# Tuning a nanobody against a bacterial DUF3781 protein

A single glutamine on a target helix touches all three binding loops (CDRs) of the starting nanobody. It belongs to a bacterial DUF3781 domain-containing protein, at a site that combines helical surface with an N-terminal strand. Nothing here has been assayed: the structures and all effects on binding are a model's predictions.

Target sequence: MITKMNDTKCELIQNLDKLHTTDLGVGRIKKNLSLDVDDVVKWCSDKIMKPNAVISRKGKNWYIDIDDCEITVNTYSYTIITAHKVKK

Starting nanobody: EVQLVESGGGLVQAGGSLRLSCAASGFTSDNYTDYWYRQAPGKQRVVVASILPSGFLYKSNSVKGRFTISRDNAKNTVYLQMNSLKPEDTAVYYCARLVRRRGTWEEHWGQGTQVTVSS

Backbone model:
Amino acid sequence: MITKMNDTKCELIQNLDKLHTTDLGVGRIKKNLSLDVDDVVKWCSDKIMKPNAVISRKGKNWYIDIDDCEITVNTYSYTIITAHKVKK
Amino acid sequence: EVQLVESGGGLVQAGGSLRLSCAASGFTSDNYTDYWYRQAPGKQRVVVASILPSGFLYKSNSVKGRFTISRDNAKNTVYLQMNSLKPEDTAVYYCARLVRRRGTWEEHWGQGTQVTVSS
Repeated sequence: MITKMNDTKCELIQNLDKLHTTDLGVGRIKKNLSLDVDDVVKWCSDKIMKPNAVISRKGKNWYIDIDDCEITVNTYSYTIITAHKVKK
Repeated sequence: EVQLVESGGGLVQAGGSLRLSCAASGFTSDNYTDYWYRQAPGKQRVVVASILPSGFLYKSNSVKGRFTISRDNAKNTVYLQMNSLKPEDTAVYYCARLVRRRGTWEEHWGQGTQVTVSS
């Protein structure tokens, strides 16, 4: 069986091992989402890998919308810039 | 023509082990991601484990320490070793390959193999 895939999501999945964030990014994401996890990058990777994750590109960033959260990743460096809850 | 064929499923008691195989044929690119996903009755399918073109291994937290994905390039076969099986691992397991073909990204998957874990 075969499914056509979105180019943006495929590029991110193929390079999942490049995802990282900074010490400040860890703190920001934990605060924004009230997370108590050992590995913020792993948490984000798990969200990105969900089949219902919607990934779009705006400017130099990918935006991943999943489970009422939005994760922002720089398309050049694969840096997770931030993540926050999206209300509605 | 490309094809993925899963095998190795079956009925196993809790605490047991199974090894799933995925035979790939007809693919000409060596730049692809292979992964296993599963779908339990009434649930969405979820990725269990994957192996990237770089060799990087991803595993979901739900199977951490119990499942291992591997690949034998000489046999064009991807494996999922499942240990310490639990009833909640009951699902149809699919292998999948994400590859760029004819200018587009395509996900290919097989027919699936049933894994049933009884208590």

Numbering runs sequentially along each chain, not by an antibody scheme. The glutamine is target Q14. The binder's CDR2 lies against the helices, around target L16, D17, D46 and M49, while CDR3 and the adjoining framework form backbone hydrogen bonds with target M1, T3 and M5. Each step is compared with the current lead.

## Step 1: S50M

S50M is predicted to strengthen binding and becomes the current lead. The CDR2 serine only grazes target M49, whereas methionine rests against target I13, L16 and M49. Binder L98 loses contact with target Q14, but filling this hydrophobic patch probably outweighs that cost.

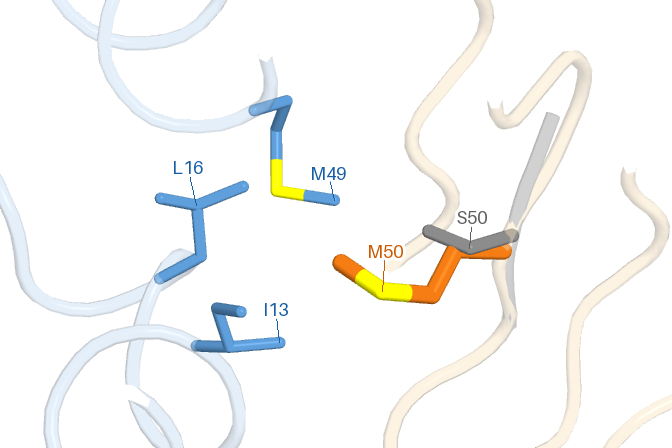
S50M with target I13, L16 and M49, showing the old side chain in gray, the new one in orange and target residues in blue. Only one of the repeated predictions is pictured each time, with dashes for its possible hydrogen bonds; the text counts only contacts that most of the models share.

## Step 2: T104E

T104E, in CDR3, is predicted to be neutral and is not kept. Threonine already touches target K4, and glutamate retains that contact while adding a salt bridge. The charge pair may only repay the cost of drawing both groups away from water.

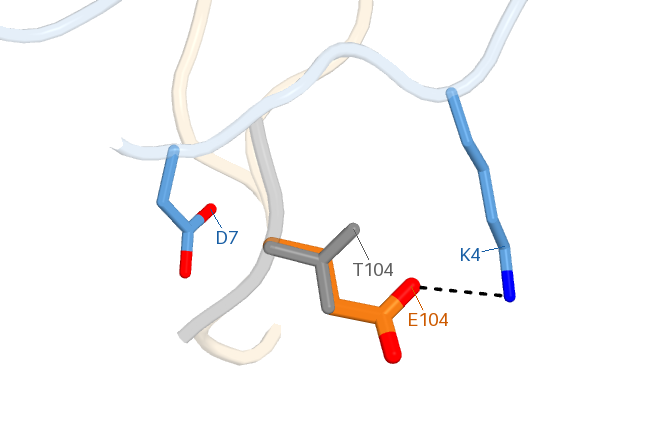
T104E beside target K4 and D7.

## Step 3: F56R

F56R brings a large predicted loss, so F56 stays. The CDR2 phenylalanine lies against target D17. Arginine might seem a natural partner for that aspartate, but the variant cannot be placed reliably on the target, leaving no new contacts to interpret.

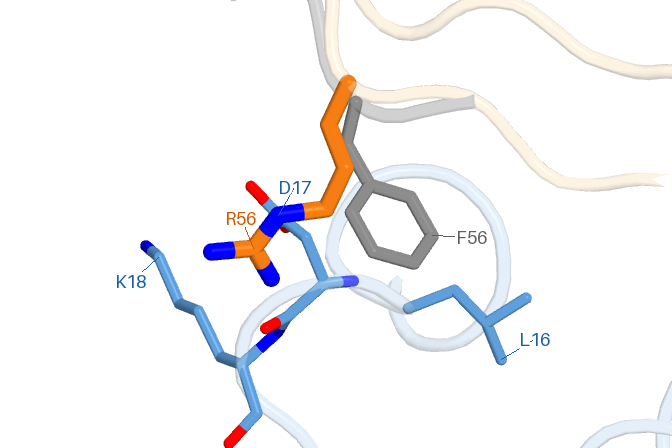
F56R laid onto the earlier design's pose, with target L16, D17 and K18.

## Step 4: L52H

L52H is predicted to be strongly deleterious and is dropped. This CDR2 leucine sits against target Q14, L16 and D17. With histidine, no dependable arrangement of the complex emerges, perhaps because a rigid, polar ring fits poorly where leucine follows the helix surface.

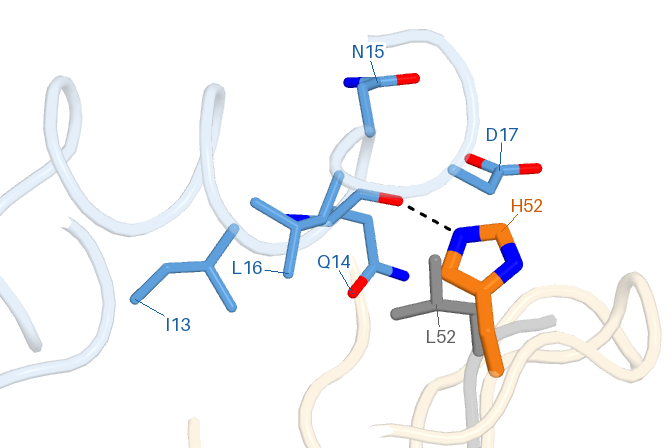
L52H with target residues I13 through D17.

## Step 5: E107L

E107L gives a predicted gain and is carried forward. At this CDR3 position, both residues touch target M5 and share a backbone hydrogen bond with target T3. Elsewhere, binder F56 picks up target L16 as binder L52 releases it, and binder L98 regains target Q14, while binder N61 loses its hydrogen bond to target K42. The unchanged local contacts do not explain the gain, though removing a charge beside a methionine could help.

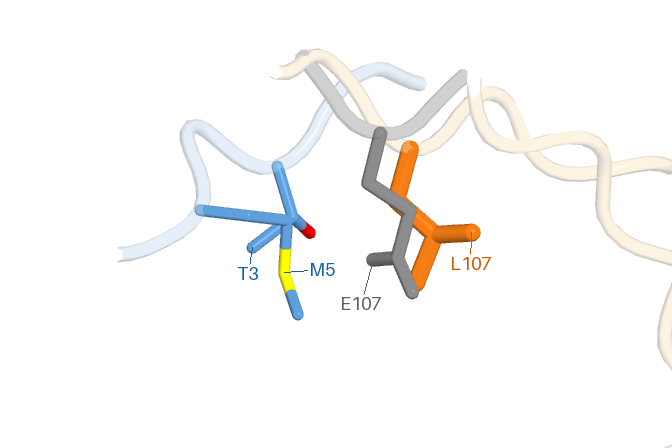
E107L beside target T3 and M5.

## Step 6: L98R

L98R is predicted to weaken binding sharply, and the current lead stands. Leucine, in CDR3, nestles among target M5, C10 and Q14. The arginine variant yields no trustworthy complex, plausibly because a long, charged side chain is hard to bury in these largely nonpolar surroundings.

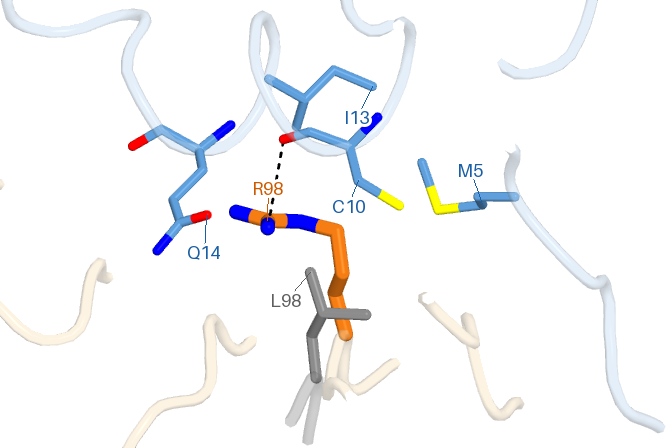
L98R with target M5, C10, I13 and Q14.

## Step 7: T33I

T33I leaves predicted binding about where it is, so threonine remains. This CDR1 change trades a hydrogen bond to target Q14 for packing against the same residue. Other contacts shift too, with binder L98 leaving Q14. The hydrogen bond appears to be replaceable.

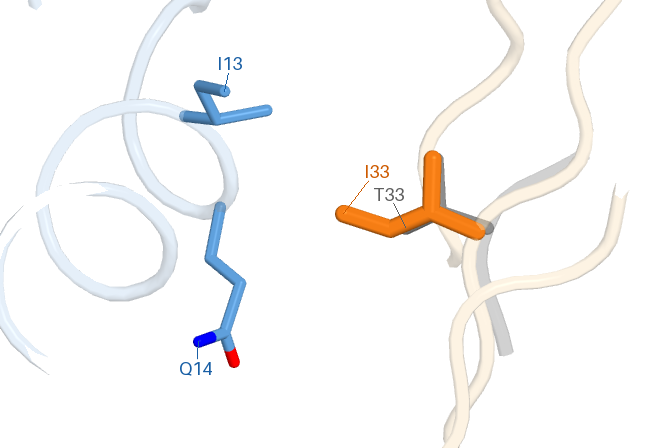
T33I beside target I13 and Q14.

## Step 8: L107Q

L107Q is predicted to be neutral, and leucine is retained. Glutamine keeps the backbone bond to target T3 and the contact with target M5, although the salt bridge from binder R100 to target D7 is among the contacts lost. Since a polar residue does about as well, leucine's advantage over glutamate may owe more to lacking a charge than to being hydrophobic.

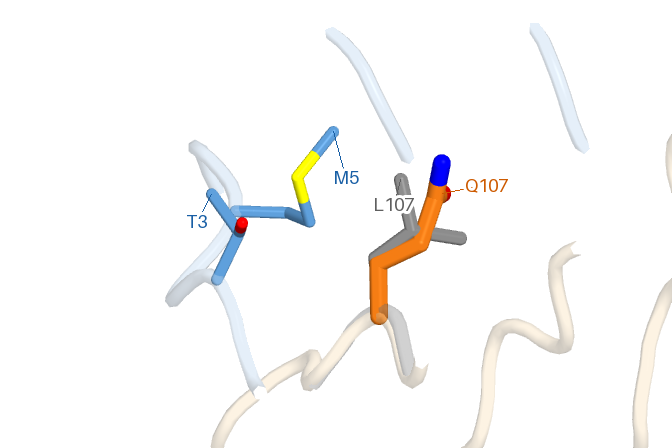
L107Q with target T3 and M5.

## Step 9: Y58N

A large predicted loss follows from Y58N, which is set aside. The CDR2 tyrosine spreads over target L16, S45, D46 and M49 and hydrogen bonds to D46. Asparagine hydrogen bonds to target K42 and D46 but packs only against M49, and binder M50 and F56 lose contacts as well. Polar bonds apparently cannot replace the ring's broad coverage.

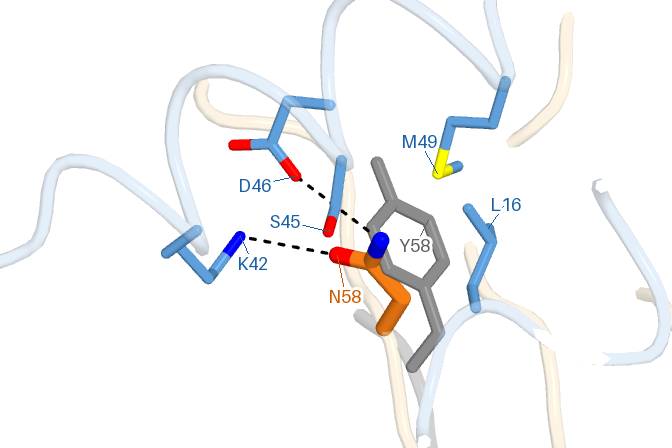
Y58N with target L16, K42, S45, D46 and M49.

## Step 10: Y58F

Y58F is predicted to weaken binding greatly, so tyrosine stays. Removing just the hydroxyl eliminates the hydrogen bond to target D46, and the ring now touches only target S45 and M49. Taken with Y58N, this suggests that the position needs both ring and hydroxyl, with the bond perhaps holding the ring in place.

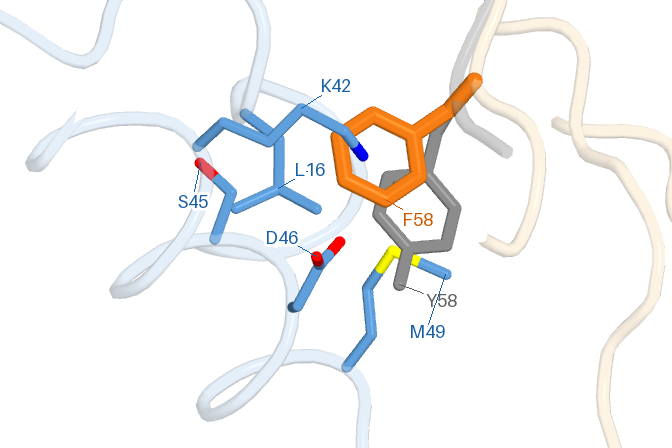
Y58F among target L16, K42, S45, D46 and M49.

## Step 11: L98F

L98F carries a heavy predicted loss and is rejected. Leucine fits against target M5, C10 and Q14, but with phenylalanine the binder's placement is too uncertain to read. Hydrophobicity alone seems insufficient, and the ring may be too bulky for the space.

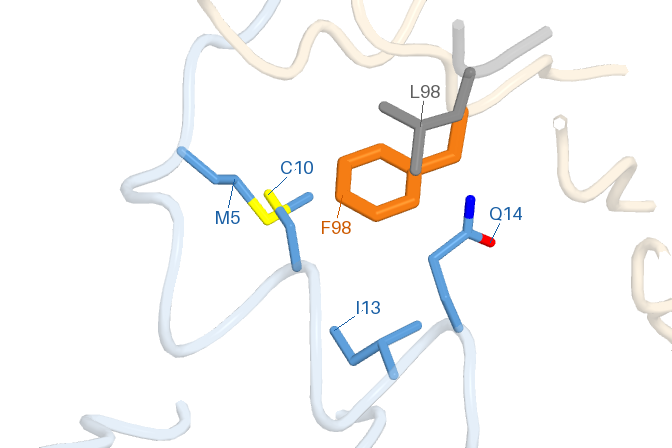
L98F with target M5, C10, I13 and Q14.

## Step 12: L98V

L98V is predicted to be deleterious, though less so than arginine or phenylalanine, and is not kept. Valine still touches target M5 but no longer reaches C10 or Q14. The salt bridge between binder R100 and target D7 also disappears. The shorter side chain probably underfills the space.

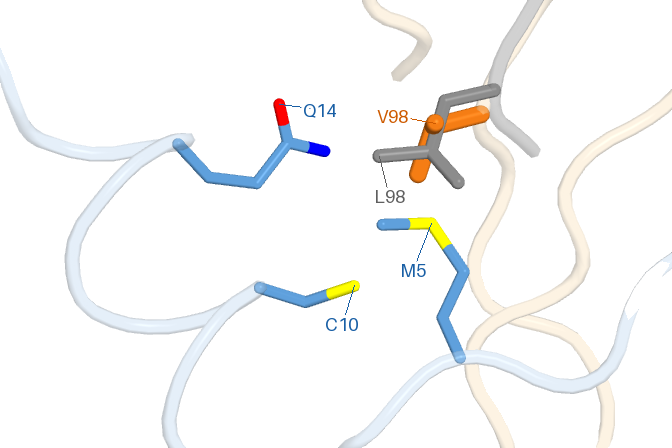
L98V beside target M5, C10 and Q14.

## Step 13: L107V

For L107V the predicted loss is large, leaving the current lead unchanged. Valine preserves the backbone bond to target T3 and the contact with M5, so its own contacts do not explain the result. Binder N61 gains hydrogen bonds, but binder F56, Y58 and L98 lose target L16, S45 and M5, respectively. Unlike leucine, glutamine and glutamate, valine branches next to the backbone, which may alter how the binder sits.

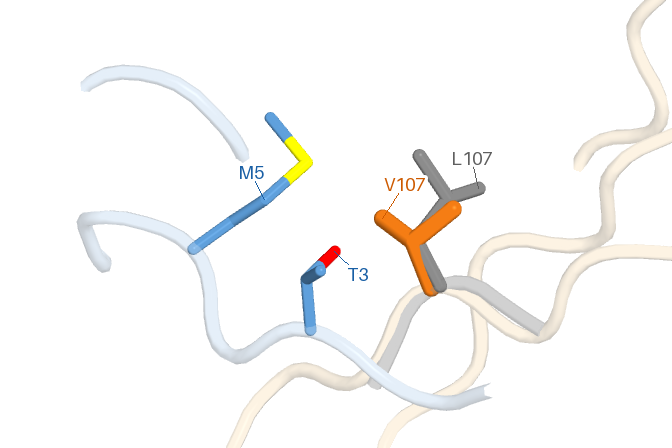
L107V with target T3 and M5.

## Step 14: K59D

K59D is predicted to be beneficial and joins the current lead. Both residues at this CDR2 position hydrogen bond through their backbone to target K42. Binder N61 gains a backbone hydrogen bond to target D46, while binder W105 loses its packing against target M5. Replacing a positive charge with a negative one near K42 plausibly helps, although no salt bridge appears.

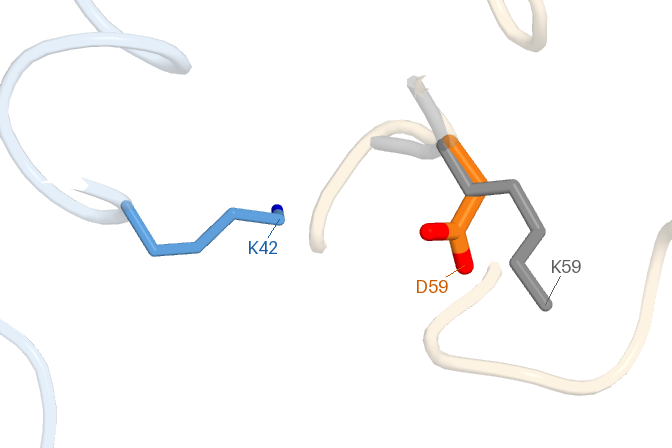
K59D beside target K42.

## Step 15: F56H

F56H is predicted to weaken binding substantially and is discarded. Phenylalanine now covers target L16 and D17, whereas histidine touches only D17. Binder Y58 gains a hydrogen bond to the backbone of target L16, but binder V46, V47 and M50 lose nonpolar contacts. A smaller, more polar ring seems a poor substitute.

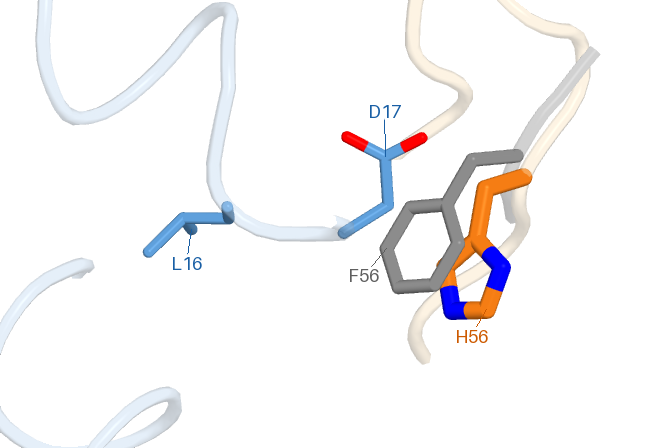
F56H with target L16 and D17.

## Step 16: M50F

M50F produces a large predicted loss, so methionine stays. Both side chains contact target I13, L16 and M49, and only the backbone bond from binder N61 to target D46 is lost. The contacts hardly account for so large an effect, but a rigid ring may crowd a patch to which flexible methionine can adapt.

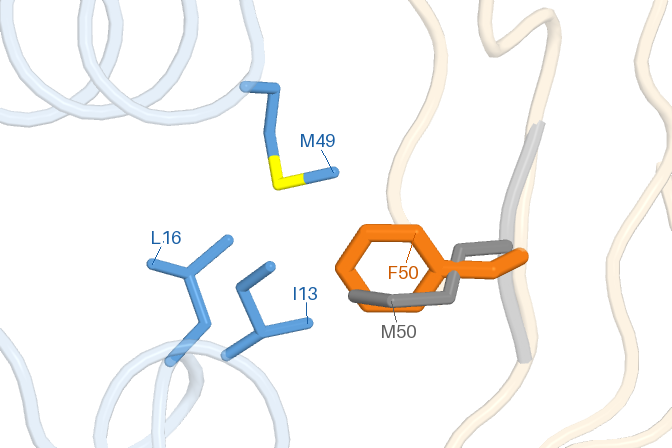
M50F among target I13, L16 and M49.

## Step 17: H108W

H108W makes no appreciable difference to predicted binding and is not adopted. Histidine and tryptophan both lean on target I2 from the end of CDR3, and the larger ring finds no additional partner.

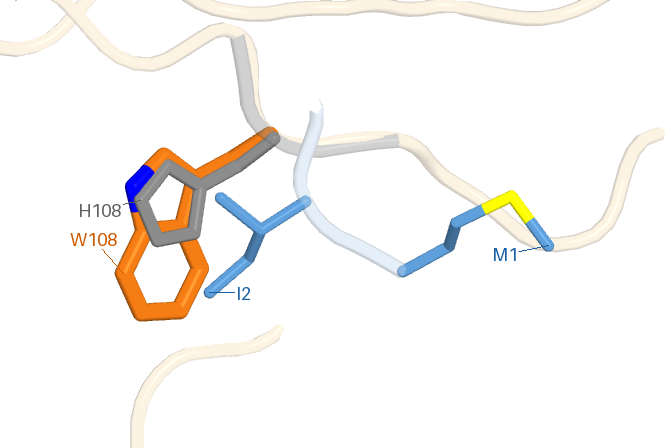
H108W beside target M1 and I2.

## Step 18: S54T

S54T is predicted to be neutral, so serine remains in CDR2. Either residue hydrogen bonds to target D17, and threonine's extra methyl group seems to be tolerated without contributing.

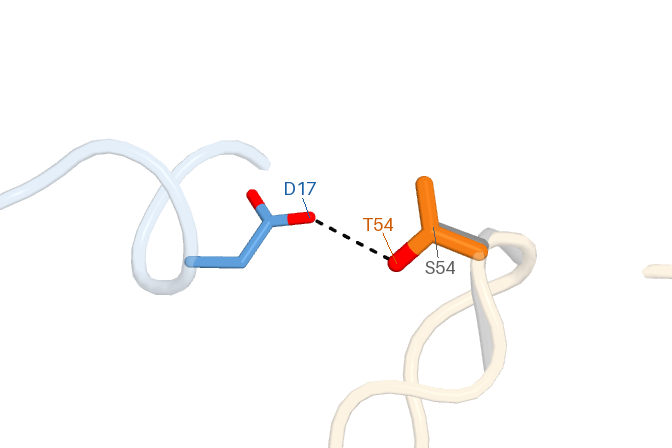
S54T with target D17.

## Step 19: F56K

F56K is predicted to be highly deleterious and is dropped. Lysine touches target D17 without forming a salt bridge and gives up target L16, which binder M50 also loses. Binder V46 and V47 part from target P51 and M49. Together with arginine and histidine, this points to a need for a nonpolar ring despite the neighboring acid.

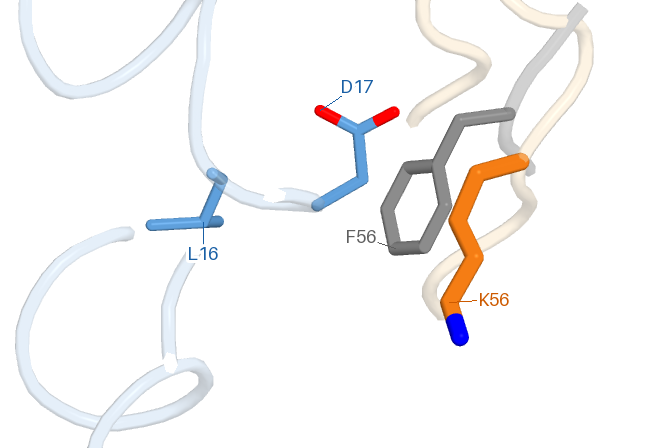
F56K beside target L16 and D17.

## The S50M/K59D/E107L design

The best design overall is S50M/K59D/E107L, with a large predicted gain over the start and a confidently modelled interface.

Final sequence: EVQLVESGGGLVQAGGSLRLSCAASGFTSDNYTDYWYRQAPGKQRVVVAMILPSGFLYDSNSVKGRFTISRDNAKNTVYLQMNSLKPEDTAVYYCARLVRRRGTWELHWGQGTQVTVSS

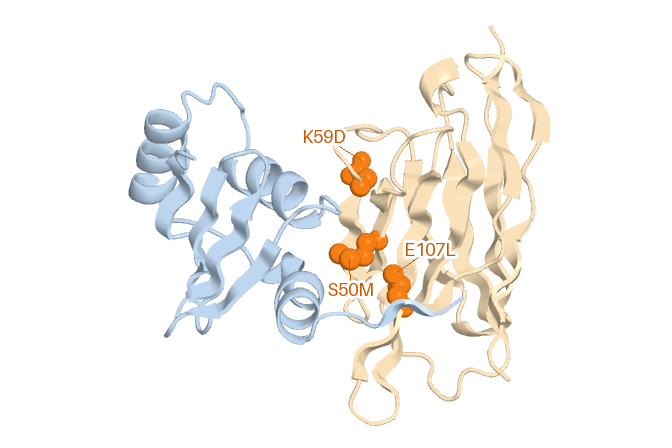
The whole final complex, with the target in pale blue, the binder in pale orange and the S50M/K59D/E107L side chains as orange spheres.

## What this target wants from a binder

On the helices, the predictions favor closely fitted, largely nonpolar side chains. These are a flexible methionine at binder position 50 against target I13, L16 and M49, leucine at 52 and phenylalanine at 56 beside target D17, and tyrosine at 58 to combine broad packing with a hydrogen bond to target D46. Near target K42, aspartate is preferred to lysine at binder position 59.

Toward the strand, they favor leucine at binder position 98, spanning target M5, C10 and Q14, and an uncharged leucine or glutamine at 107. Binder W105, L107 and W109 supply the backbone pairing with target M5, T3 and M1. The changes tried at binder positions 33, 54, 104 and 108 are predicted to matter little.

The predictions argue against polar or charged replacements at binder positions 52, 56 and 98, phenylalanine at 50 or 98, valine at 98 or 107, and giving up either the ring or the hydroxyl of Y58.